# Side-chain changes in an antibody Fv against a bacterial RidA family protein

The starting design is an antibody Fv that sits across helices and neighbouring loops of a bacterial RidA family protein. All structures and binding outcomes here are computed predictions, and none comes from an experiment.

Target sequence: MPRTTLRPKSLDFQPRPTYPYSPGTRGGGMIFTAGQVAWDETGEVTGIGDVAAQTRQTLKNVVAVLCEGGASVDDVIKCTVYLADIRDFKAMNAEFAKLFPTDPPARTTIQAKLAEPTMLVEIEAVAWVGS

Starting design: VH: QVQLVQSGAEVKKPGSSVKVSCKASGGIFSRHAIHWVRQAPGQGLEWMGGILSIFDKTDYNQRFKGRVTITADESTSTAYMELSSLRSEDTAVYYCARENGILSPDRYLAYWGQGTLVTVSS VL: DIVMTQTPLSLSVTPGQPASISCRSSQSLLKFIVGNSLHWYLQKPGQSPQLLIYFASNRASGVPDRFSGSGSGTDFTLKISRVEAEDVGVYYCMQRLEYPLTFGQGTKLEIK

Backbone model:
């Protein structure tokens, strides 16, 4: 099955980074997003020290990848949430619930050291758009 | 079922402001973009702007930026469009319209309000 | 801004006869994977616009099968196989590929 790269304009930072990953991929009726963090269209991490604001931006970035691949939030079957500090669970969860108020996807939430100290939350999603 | 109900017709003097409301039912209000489109008498449709409240995102047609403010109140499922510094050429029917799609690629104006006539006369 | 051009701007049709409306965009409306971001609306006299066709060729719920859309990229067509009295009004194409959203000038359909 050929892999298709998903790179929405909001995540196509200029100049394009040389790191070996795509914002998302589609293949075989599945969409996988890379782990998204709270970077804006310039590639800068925003919402410093504010996990709720970072969760909103991170989810916005996840949705941008899903939409580029032809999926809606209702097509999401699994999310994985990485928190720099698990004590932020409640604040993260409040923002997550706005996106998935009913019949939410399967979810794993763990504490993990993220790539940069300003990153408070990272989220990846898997969606099904097959026929 | 999706239904958009707008506030009633208004008569305004030049230089004043008008605020039109659009109460949306059906679906989850914050997950759908609400747009404003106007139509001057005998003329075509002109997009003014839109709001997607779940991400605090507003977008405006550059022709109206500076005079148009679009807001939303999630608790009442109501979007608002305020147009300031009114001129006679702002006389039009103002429509709200909702996208069909839940944060999705289904981005078209699927549902429309009944329209609000705003008349600007001296 | 993406300019949308409709032809003709006015159309007078004998009941039961076909009608065809063209919409041309100043740039391609085809978005990879998603499709053509071109949509058709009908505004009947005294009413709000209503969706007829989305993504160039899909009929909206409740729209009779005598309406069909076709085209891709920059050139799109709305066809009515047999015009009925209830079809009178103004037809608009709209692009939703990028902001600002833009409409064609409209095509007024009348029964002669």
């Amino acid at each position: 099955m050929p892999r298709t790269t998903l790179r929405p304009k909001s995540l196509d930072f200029q100049p394009r980074p040389t790191y070996p990953y795509s914002p998302g991929t589609r293949g075989g009726g599945m969409i996988f997003t890379a782990g998204q963090v709270a970077w804006d269209e310039t590639g800068e991490v925003t919402g410093i020290g504010d996990v709720a604001a970072q969760t909103r931006q991170t989810l916005k970035n996840v949705v941008a990848v899903l939409c580029e691949g032809g999926a809606s939030v209702d097509d999401v079957i699994k999310c994985t949430v990485y928190l720099a500090d698990i004590r932020d669970f409640k604040a993260m969860n409040a923002e997550f619930a706005k996106l998935f108020p009913t019949d939410p996807p399967a979810r794993t939430t763990i504490q993990a050291k993220l790539a940069e100290p300003t990153m408070l939350v990272e989220i990846e999603a898997v969606a099904w758009v097959g026929s | 079922q999706v239904q958009l109900v707008q506030s009633g017709a208004e008569v305004k003097k030049p230089g004043s402001s008008v605020k039109v409301s659009c109460k949306a039912s059906g679906g989850i209000f914050s997950r759908h973009a609400i747009h404003w489109v106007r139509q001057a008498p005998g003329q075509g449709l002109e997009w003014m702007g839109g709001i997607l409240s779940i991400f605090d995102k507003t977008d405006y047609n550059q022709r109206f930026k500076g005079r148009v403010t679009i807001t939303a109140d999630e608790s009442t499922s109501t979007a608002y469009m305020e147009l300031s510094s009114l001129r006679s050429e702002d006389t039009a029917v103002y429509y709200c319209a909702r996208e069909n799609g839940i944060l999705s690629p289904d981005r078209y104006l699927a549902y429309w309000g009944q329209g609000t006539l705003v008349t600007v006369s001296s | 801004d993406i300019v949308m051009t409709q032809t003709p701007l006015s159309l007078s049709v004998t009941p039961g006869q076909p009608a065809s409306i063209s919409c041309r965009s100043s740039q391609s409306l085809l978005k990879f994977i998603v499709g053509n971001s071109l949509h058709w609306y009908l505004q009947k006299p005294g009413q709000s616009p209503q969706l007829l066709i989305y993504f160039a060729s899909n009929r909206a719920s409740g729209v009779p099968d005598r309406f069909s859309g076709s085209g891709s990229g920059t050139d799109f067509t709305l066809k009515i196989s047999r015009v009925e009295a209830e079809d009178v009004g103004v037809y608009y194409c709209m692009q939703r590929l990028e902001y600002p959203l833009t409409f064609g000038q409209g095509t007024k359909l009348e029964i002669k």

Numbering is sequential along each chain, and binder residues are marked VH or VL. In CDR-H2, VH Ile54 rests on target Lys98 and Leu99, and VH Phe55 on target Leu59, Lys60 and Val63. CDR-H3 follows the target from Cys67 to Val73. VH Arg31 forms a salt bridge with target Asp74, and VL Lys31 forms one with target Glu68. CDR-L1 also reaches the target's strands at Thr4 and Arg26.

Each variant is made from, and compared with, the parent sequence, meaning the best design up to that point.

## VL Val34His

VL Val34, in CDR-L1, only grazes target Cys67 and Glu68. With histidine there, computed binding goes down, and the parent sequence stays. The variant has no reliable pose to inspect, but a larger, more polar ring may fit poorly against the end of this helix.

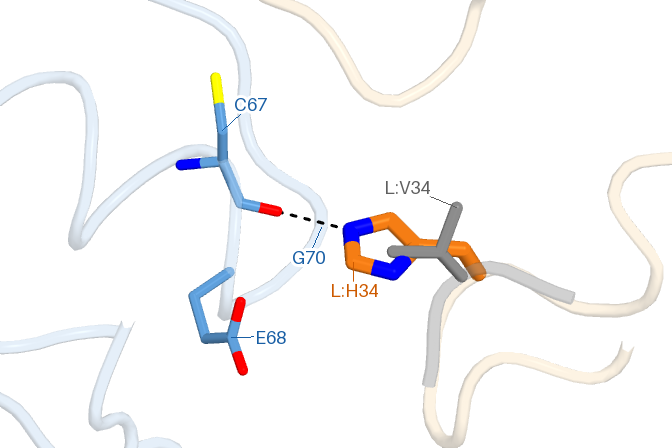
VL Val34His is shown near target Cys67, Glu68 and Gly70, with the old side chain gray, the new one orange and target residues blue. Only one of the repeated predictions is pictured each time, with dashes for its possible hydrogen bonds; a bond that most other predictions lack is treated as absent in the text.

## VH Pro105Thr/VL Ile33Leu

VH Pro105, in CDR-H3, lies against target Cys67, Gly70 and Ala71, while VL Ile33 touches target Arg26. The pair brings a large predicted loss and is dropped. The binder's placement becomes uncertain. Losing proline's rigid ring could loosen CDR-H3, though either change may be responsible.

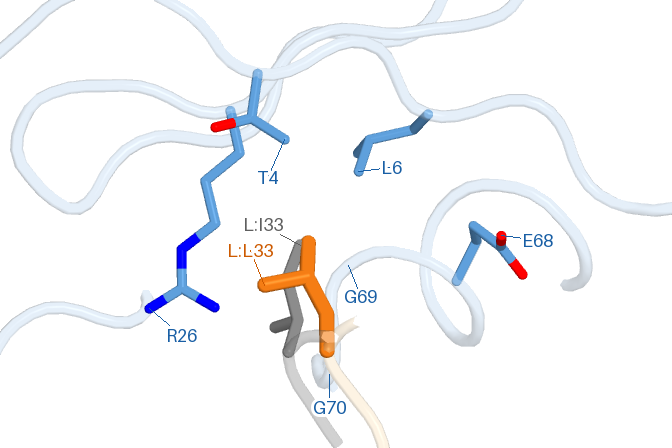
VL Ile33Leu is shown with target Thr4, Leu6, Arg26 and Glu68 to Gly70.

## VL Phe32Gly

VL Phe32, in CDR-L1, leans on target Thr4. Glycine is predicted to be damaging, so phenylalanine remains. No dependable pose emerges. Removing the ring probably costs this parent its Thr4 contact, and glycine may also make the loop more flexible.

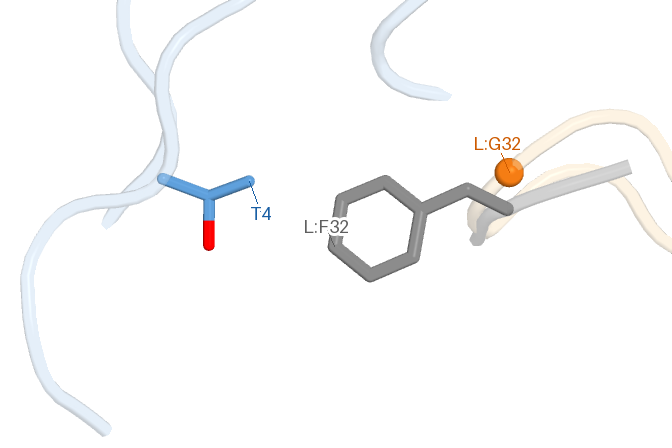
VL Phe32Gly appears beside target Thr4.

## VH Pro105Tyr/VL Phe32Asn

This variant replaces the proline on target Cys67, Gly70 and Ala71 and the phenylalanine on target Thr4. Computed binding goes down, and neither change is kept. The complex is too uncertain to read. Tyrosine may crowd the target loop, or asparagine may cover Thr4 poorly.

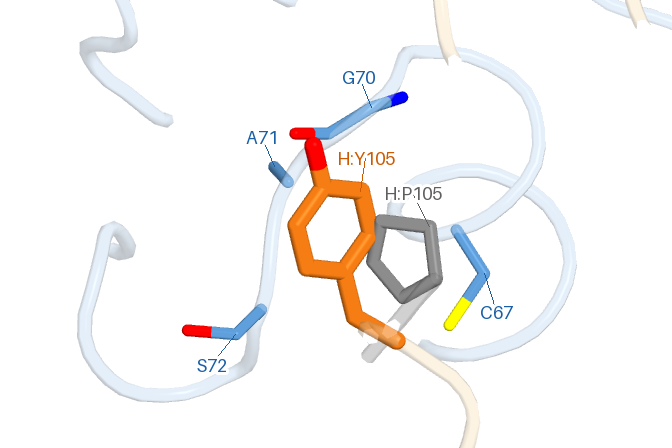
VH Pro105Tyr is laid onto the parent's pose beside target Cys67, Gly70, Ala71 and Ser72.

## VL Ile33Tyr

VL Ile33 meets the target only at Arg26. Tyrosine is predicted to be advantageous, and this variant becomes the parent sequence.

VL Tyr33 hydrogen-bonds to target Thr4 and lies against Leu6, Arg26 and Gly69. Elsewhere, VH Phe55 gains contact with target Leu99 and VL Lys31 settles against target Glu68, while VL Phe32 leaves Thr4. Tyrosine probably suits this mixed surface because its ring covers several residues while its hydroxyl offers a polar partner.

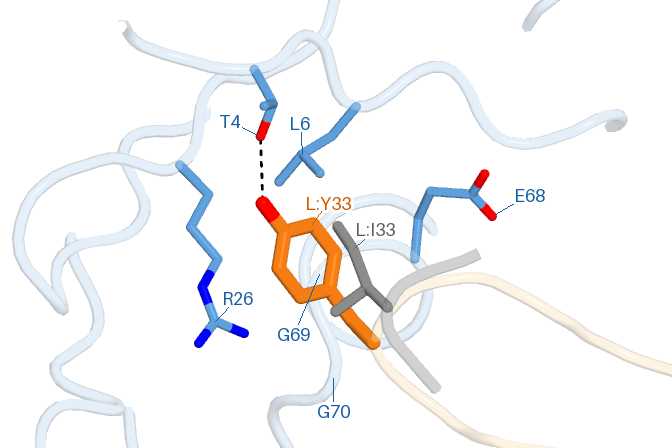
VL Ile33Tyr is shown among target Thr4, Leu6, Arg26 and Glu68 to Gly70.

## VH Arg107Lys

VH Arg107, in CDR-H3, rests against target Cys67. Lysine sends computed binding sharply down, so arginine stays. There is no trustworthy pose. Since both residues are positive, arginine's reach or its flat guanidinium group may matter more than charge alone.

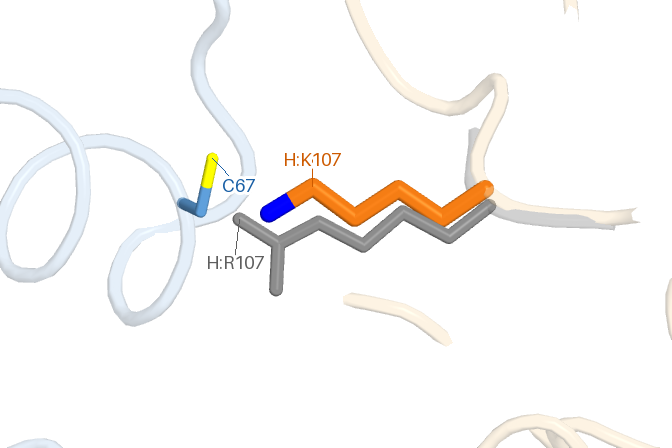
VH Arg107Lys is overlaid on the parent's pose next to target Cys67.

## VH Ser104Trp

VH Ser104 is a small CDR-H3 residue touching target Ser72. Tryptophan is predicted to be severely damaging and is discarded. The binder cannot be placed with confidence, plausibly because an indole is too bulky where the two loops run close together.

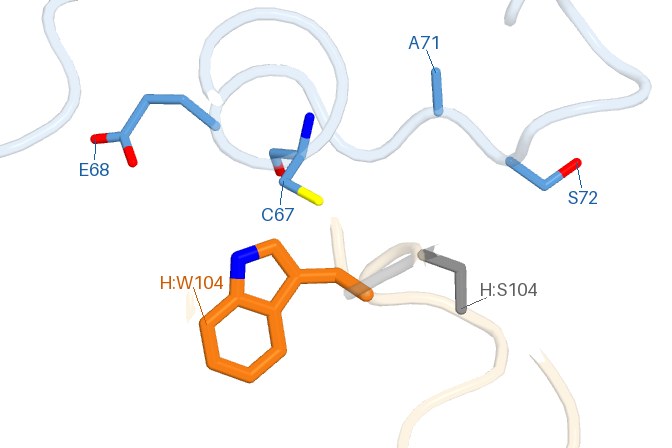
VH Ser104Trp is drawn with target Cys67, Glu68, Ala71 and Ser72.

## VH Arg31Ser/VH Leu103Ile

VH Arg31, in CDR-H1, pairs with target Asp74 and touches Pro101. VH Leu103 contacts target Val73 and Leu99, and its backbone hydrogen-bonds to that of Val73. A large predicted loss follows, leaving the parent sequence unchanged. No reliable pose results. Serine cannot keep the salt bridge, and isoleucine's branch near the backbone might disturb the fit, but the two effects cannot be separated.

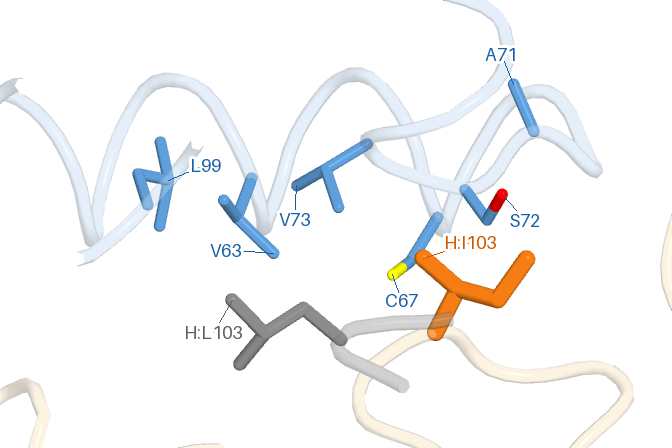
VH Leu103Ile is laid onto the parent's pose among target residues including Val63, Val73 and Leu99.

## VH Lys57Thr

VH Lys57, in CDR-H2, lies against target Lys60 on a helix. Computed binding goes up with threonine, and the change is carried forward. VH Thr57 forms a hydrogen bond to that same lysine. The likely benefit is that a short, neutral hydrogen-bonding group replaces a positive charge held next to another positive charge.

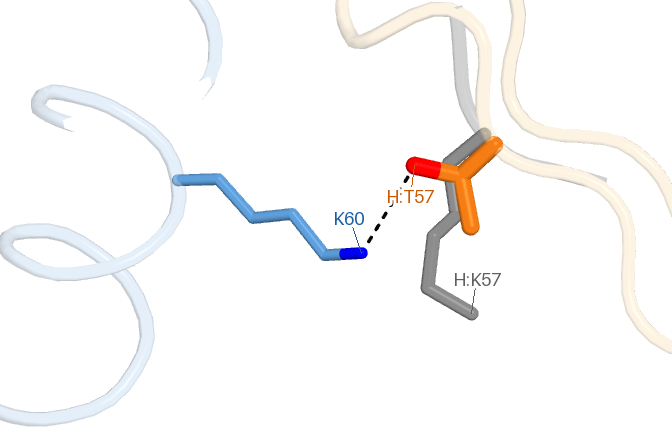
VH Lys57Thr is shown facing target Lys60.

## VH Ile102Phe

VH Ile102, in CDR-H3, now only brushes target Ser72 and Val73. Phenylalanine is predicted to be tolerated, ranking about level, and the parent sequence stays. The ring lies against target Val73 and Asp74, so fuller contact does not by itself ensure a predicted gain.

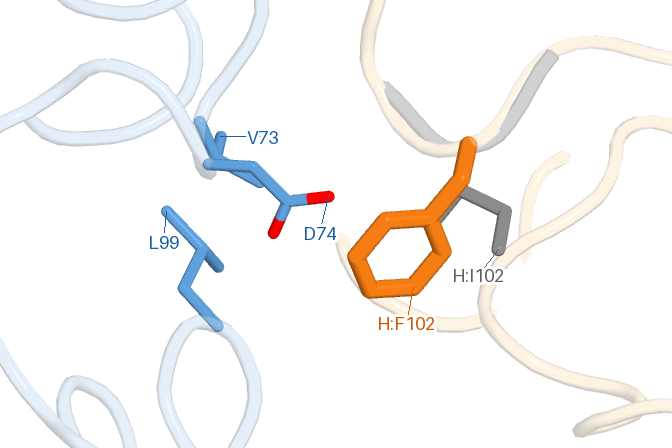
VH Ile102Phe appears with target Val73, Asp74 and Leu99.

## VH Arg31Asp/VH Arg107Met

In this parent, VH Arg31 touches target Pro101 and VH Arg107 touches target Cys67. Computed binding falls steeply, and both arginines are retained. The pose is uncertain. Aspartate might be repelled by target Asp74, and methionine, like lysine before it, lacks the guanidinium group. Either could contribute.

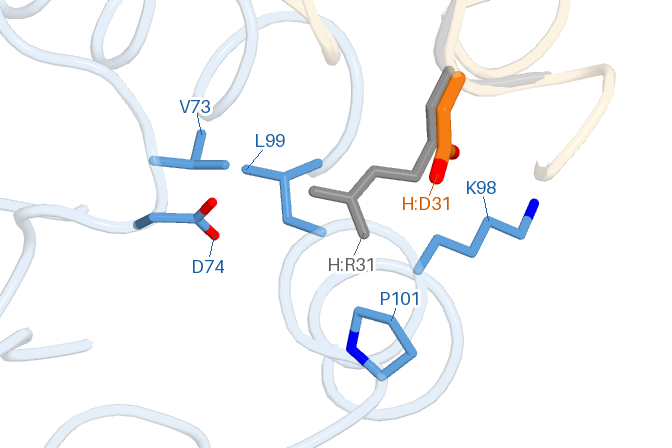
VH Arg31Asp is overlaid on the parent's pose near target Val73, Asp74, Lys98, Leu99 and Pro101.

## VL Phe32Glu

VL Phe32 has no persistent target contact in this parent. Glutamate leaves computed binding essentially unchanged and is not adopted. It just grazes target Glu68. The contrast with glycine may arise because VL Tyr33 now holds target Thr4, or because glutamate makes the backbone less flexible than glycine does.

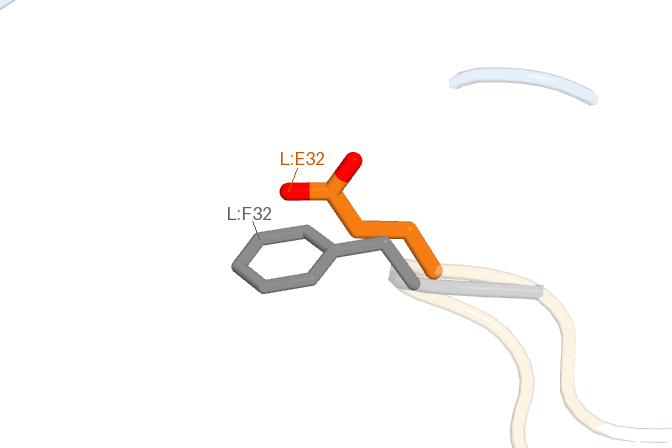
VL Phe32Glu is shown with no target residue close enough to draw.

## VH Phe55Trp

VH Phe55 sits on target Leu59, Lys60, Val63 and Leu99, a largely hydrophobic helical patch. Tryptophan gives a predicted loss and is set aside. It touches the same residues, but the hydrogen bond from VH Thr57 to target Lys60 disappears, as does a salt bridge from VL Glu98 to target Lys9. The larger ring may shift the Fv enough to break them.

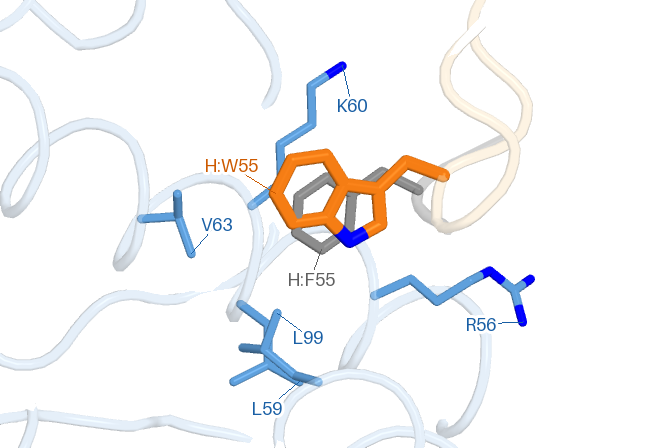
VH Phe55Trp is drawn against target Arg56, Leu59, Lys60, Val63 and Leu99.

## VH Pro105Glu/VL Lys31Tyr

VH Pro105 contacts target Cys67 and Gly70, and VL Lys31 makes its salt bridge with target Glu68. Together the changes are predicted to be highly damaging, and the parent sequence stands. VH Glu105 finds no lasting contact, while VL Tyr31 touches Glu68 without pairing charges. Both losses plausibly matter. Every variant replacing this proline fares worse, although each also carries a second change.

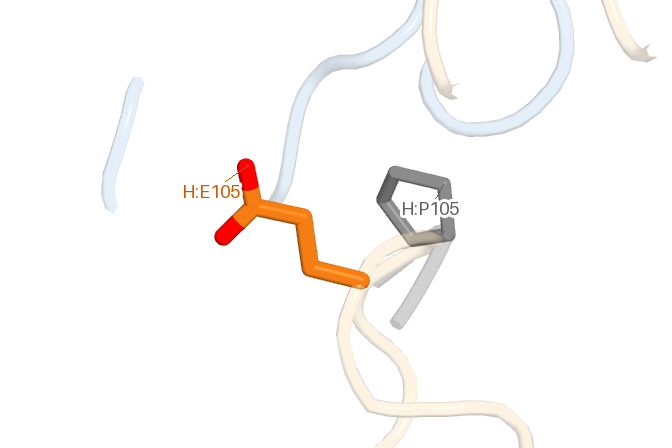
VH Pro105Glu is shown with the old binder laid onto the new pose and no target residue near enough to draw.

## VH Ile102Phe/VL Arg96Phe

VH Ile102 skims target Ser72 and Val73, while VL Arg96, in CDR-L3, has no stable target contact. The combination yields a predicted gain and becomes the parent sequence.

VH Phe102 now rests on target Val73 and Leu99. VH Leu103 adds target Val63, and VH Ser104 leaves target Ser72. Because VH Ile102Phe alone is neutral in the same parent, VL Arg96Phe appears to contribute, independently or in partnership. VL Phe96 has no stable target contact either, so the contacts do not show how. It may influence the way CDR-H3 sits.

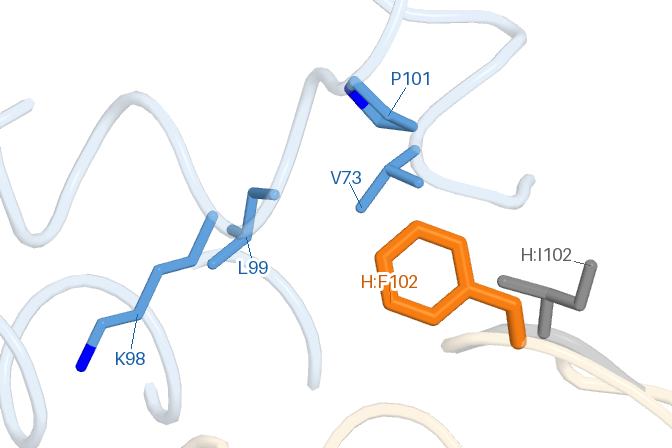
VH Ile102Phe is shown with target Val73, Lys98, Leu99 and Pro101.

## VL Phe32Glu in the updated parent

VL Phe32 still makes no consistent contact with the target. Glutamate is again predicted to be tolerated, with no clear gain, and is not kept. It brushes target Glu68, while VL Lys31 loses its packing against Glu68 and VL Tyr33 loses target Leu6. These shifts appear to matter little overall.

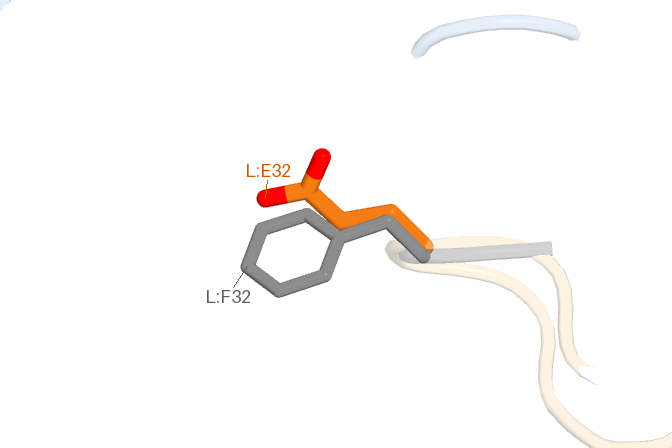
VL Phe32Glu appears without any target residue in drawing range.

## VH Lys57Thr/VH Ile102Phe/VL Ile33Tyr/VL Arg96Phe

The best design of the series carries these four changes. Its computed binding ranks far above that of the start, and its interface is predicted with confidence.

Final design: VH: QVQLVQSGAEVKKPGSSVKVSCKASGGIFSRHAIHWVRQAPGQGLEWMGGILSIFDTTDYNQRFKGRVTITADESTSTAYMELSSLRSEDTAVYYCARENGFLSPDRYLAYWGQGTLVTVSS VL: DIVMTQTPLSLSVTPGQPASISCRSSQSLLKFYVGNSLHWYLQKPGQSPQLLIYFASNRASGVPDRFSGSGSGTDFTLKISRVEAEDVGVYYCMQFLEYPLTFGQGTKLEIK

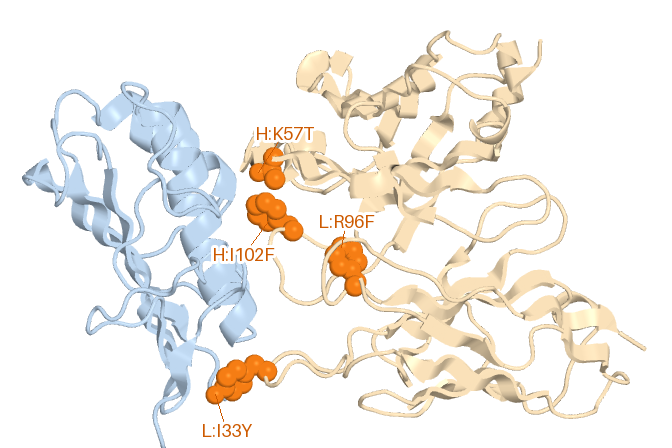
The whole final complex is shown with the target pale blue, the binder pale orange and the side chains that differ from the start as orange spheres.

## What this target wants from a binder

The predictions favor a hydrophobic centre over target Leu59, Val63, Val73 and Leu99, supplied by VH Ile54, Phe55, Phe102 and Leu103. The gain with VH Phe102 appears only alongside VL Phe96. Nearby, a compact proline at VH 105 fits the target surface from Cys67 to Ser72, and VH Arg31 rests on target Pro101.

Around that centre, they favor matched polar partners: tyrosine at VL 33 for target Thr4 and the adjoining strand surface, neutral threonine at VH 57 for target Lys60, and salt bridges from VL Lys31 to target Glu68 and from VL Glu98 to target Lys9.

They disfavor tryptophan at VH 55 or 104, histidine at VL 34 and the tested pairs that replace VH Pro105 or Arg31. VL 32 accepts glutamate in the later parents, whereas glycine is a predicted loss in the starting design. Arginine is preferred to lysine at VH 107, even though it is not among the final design's main contacts.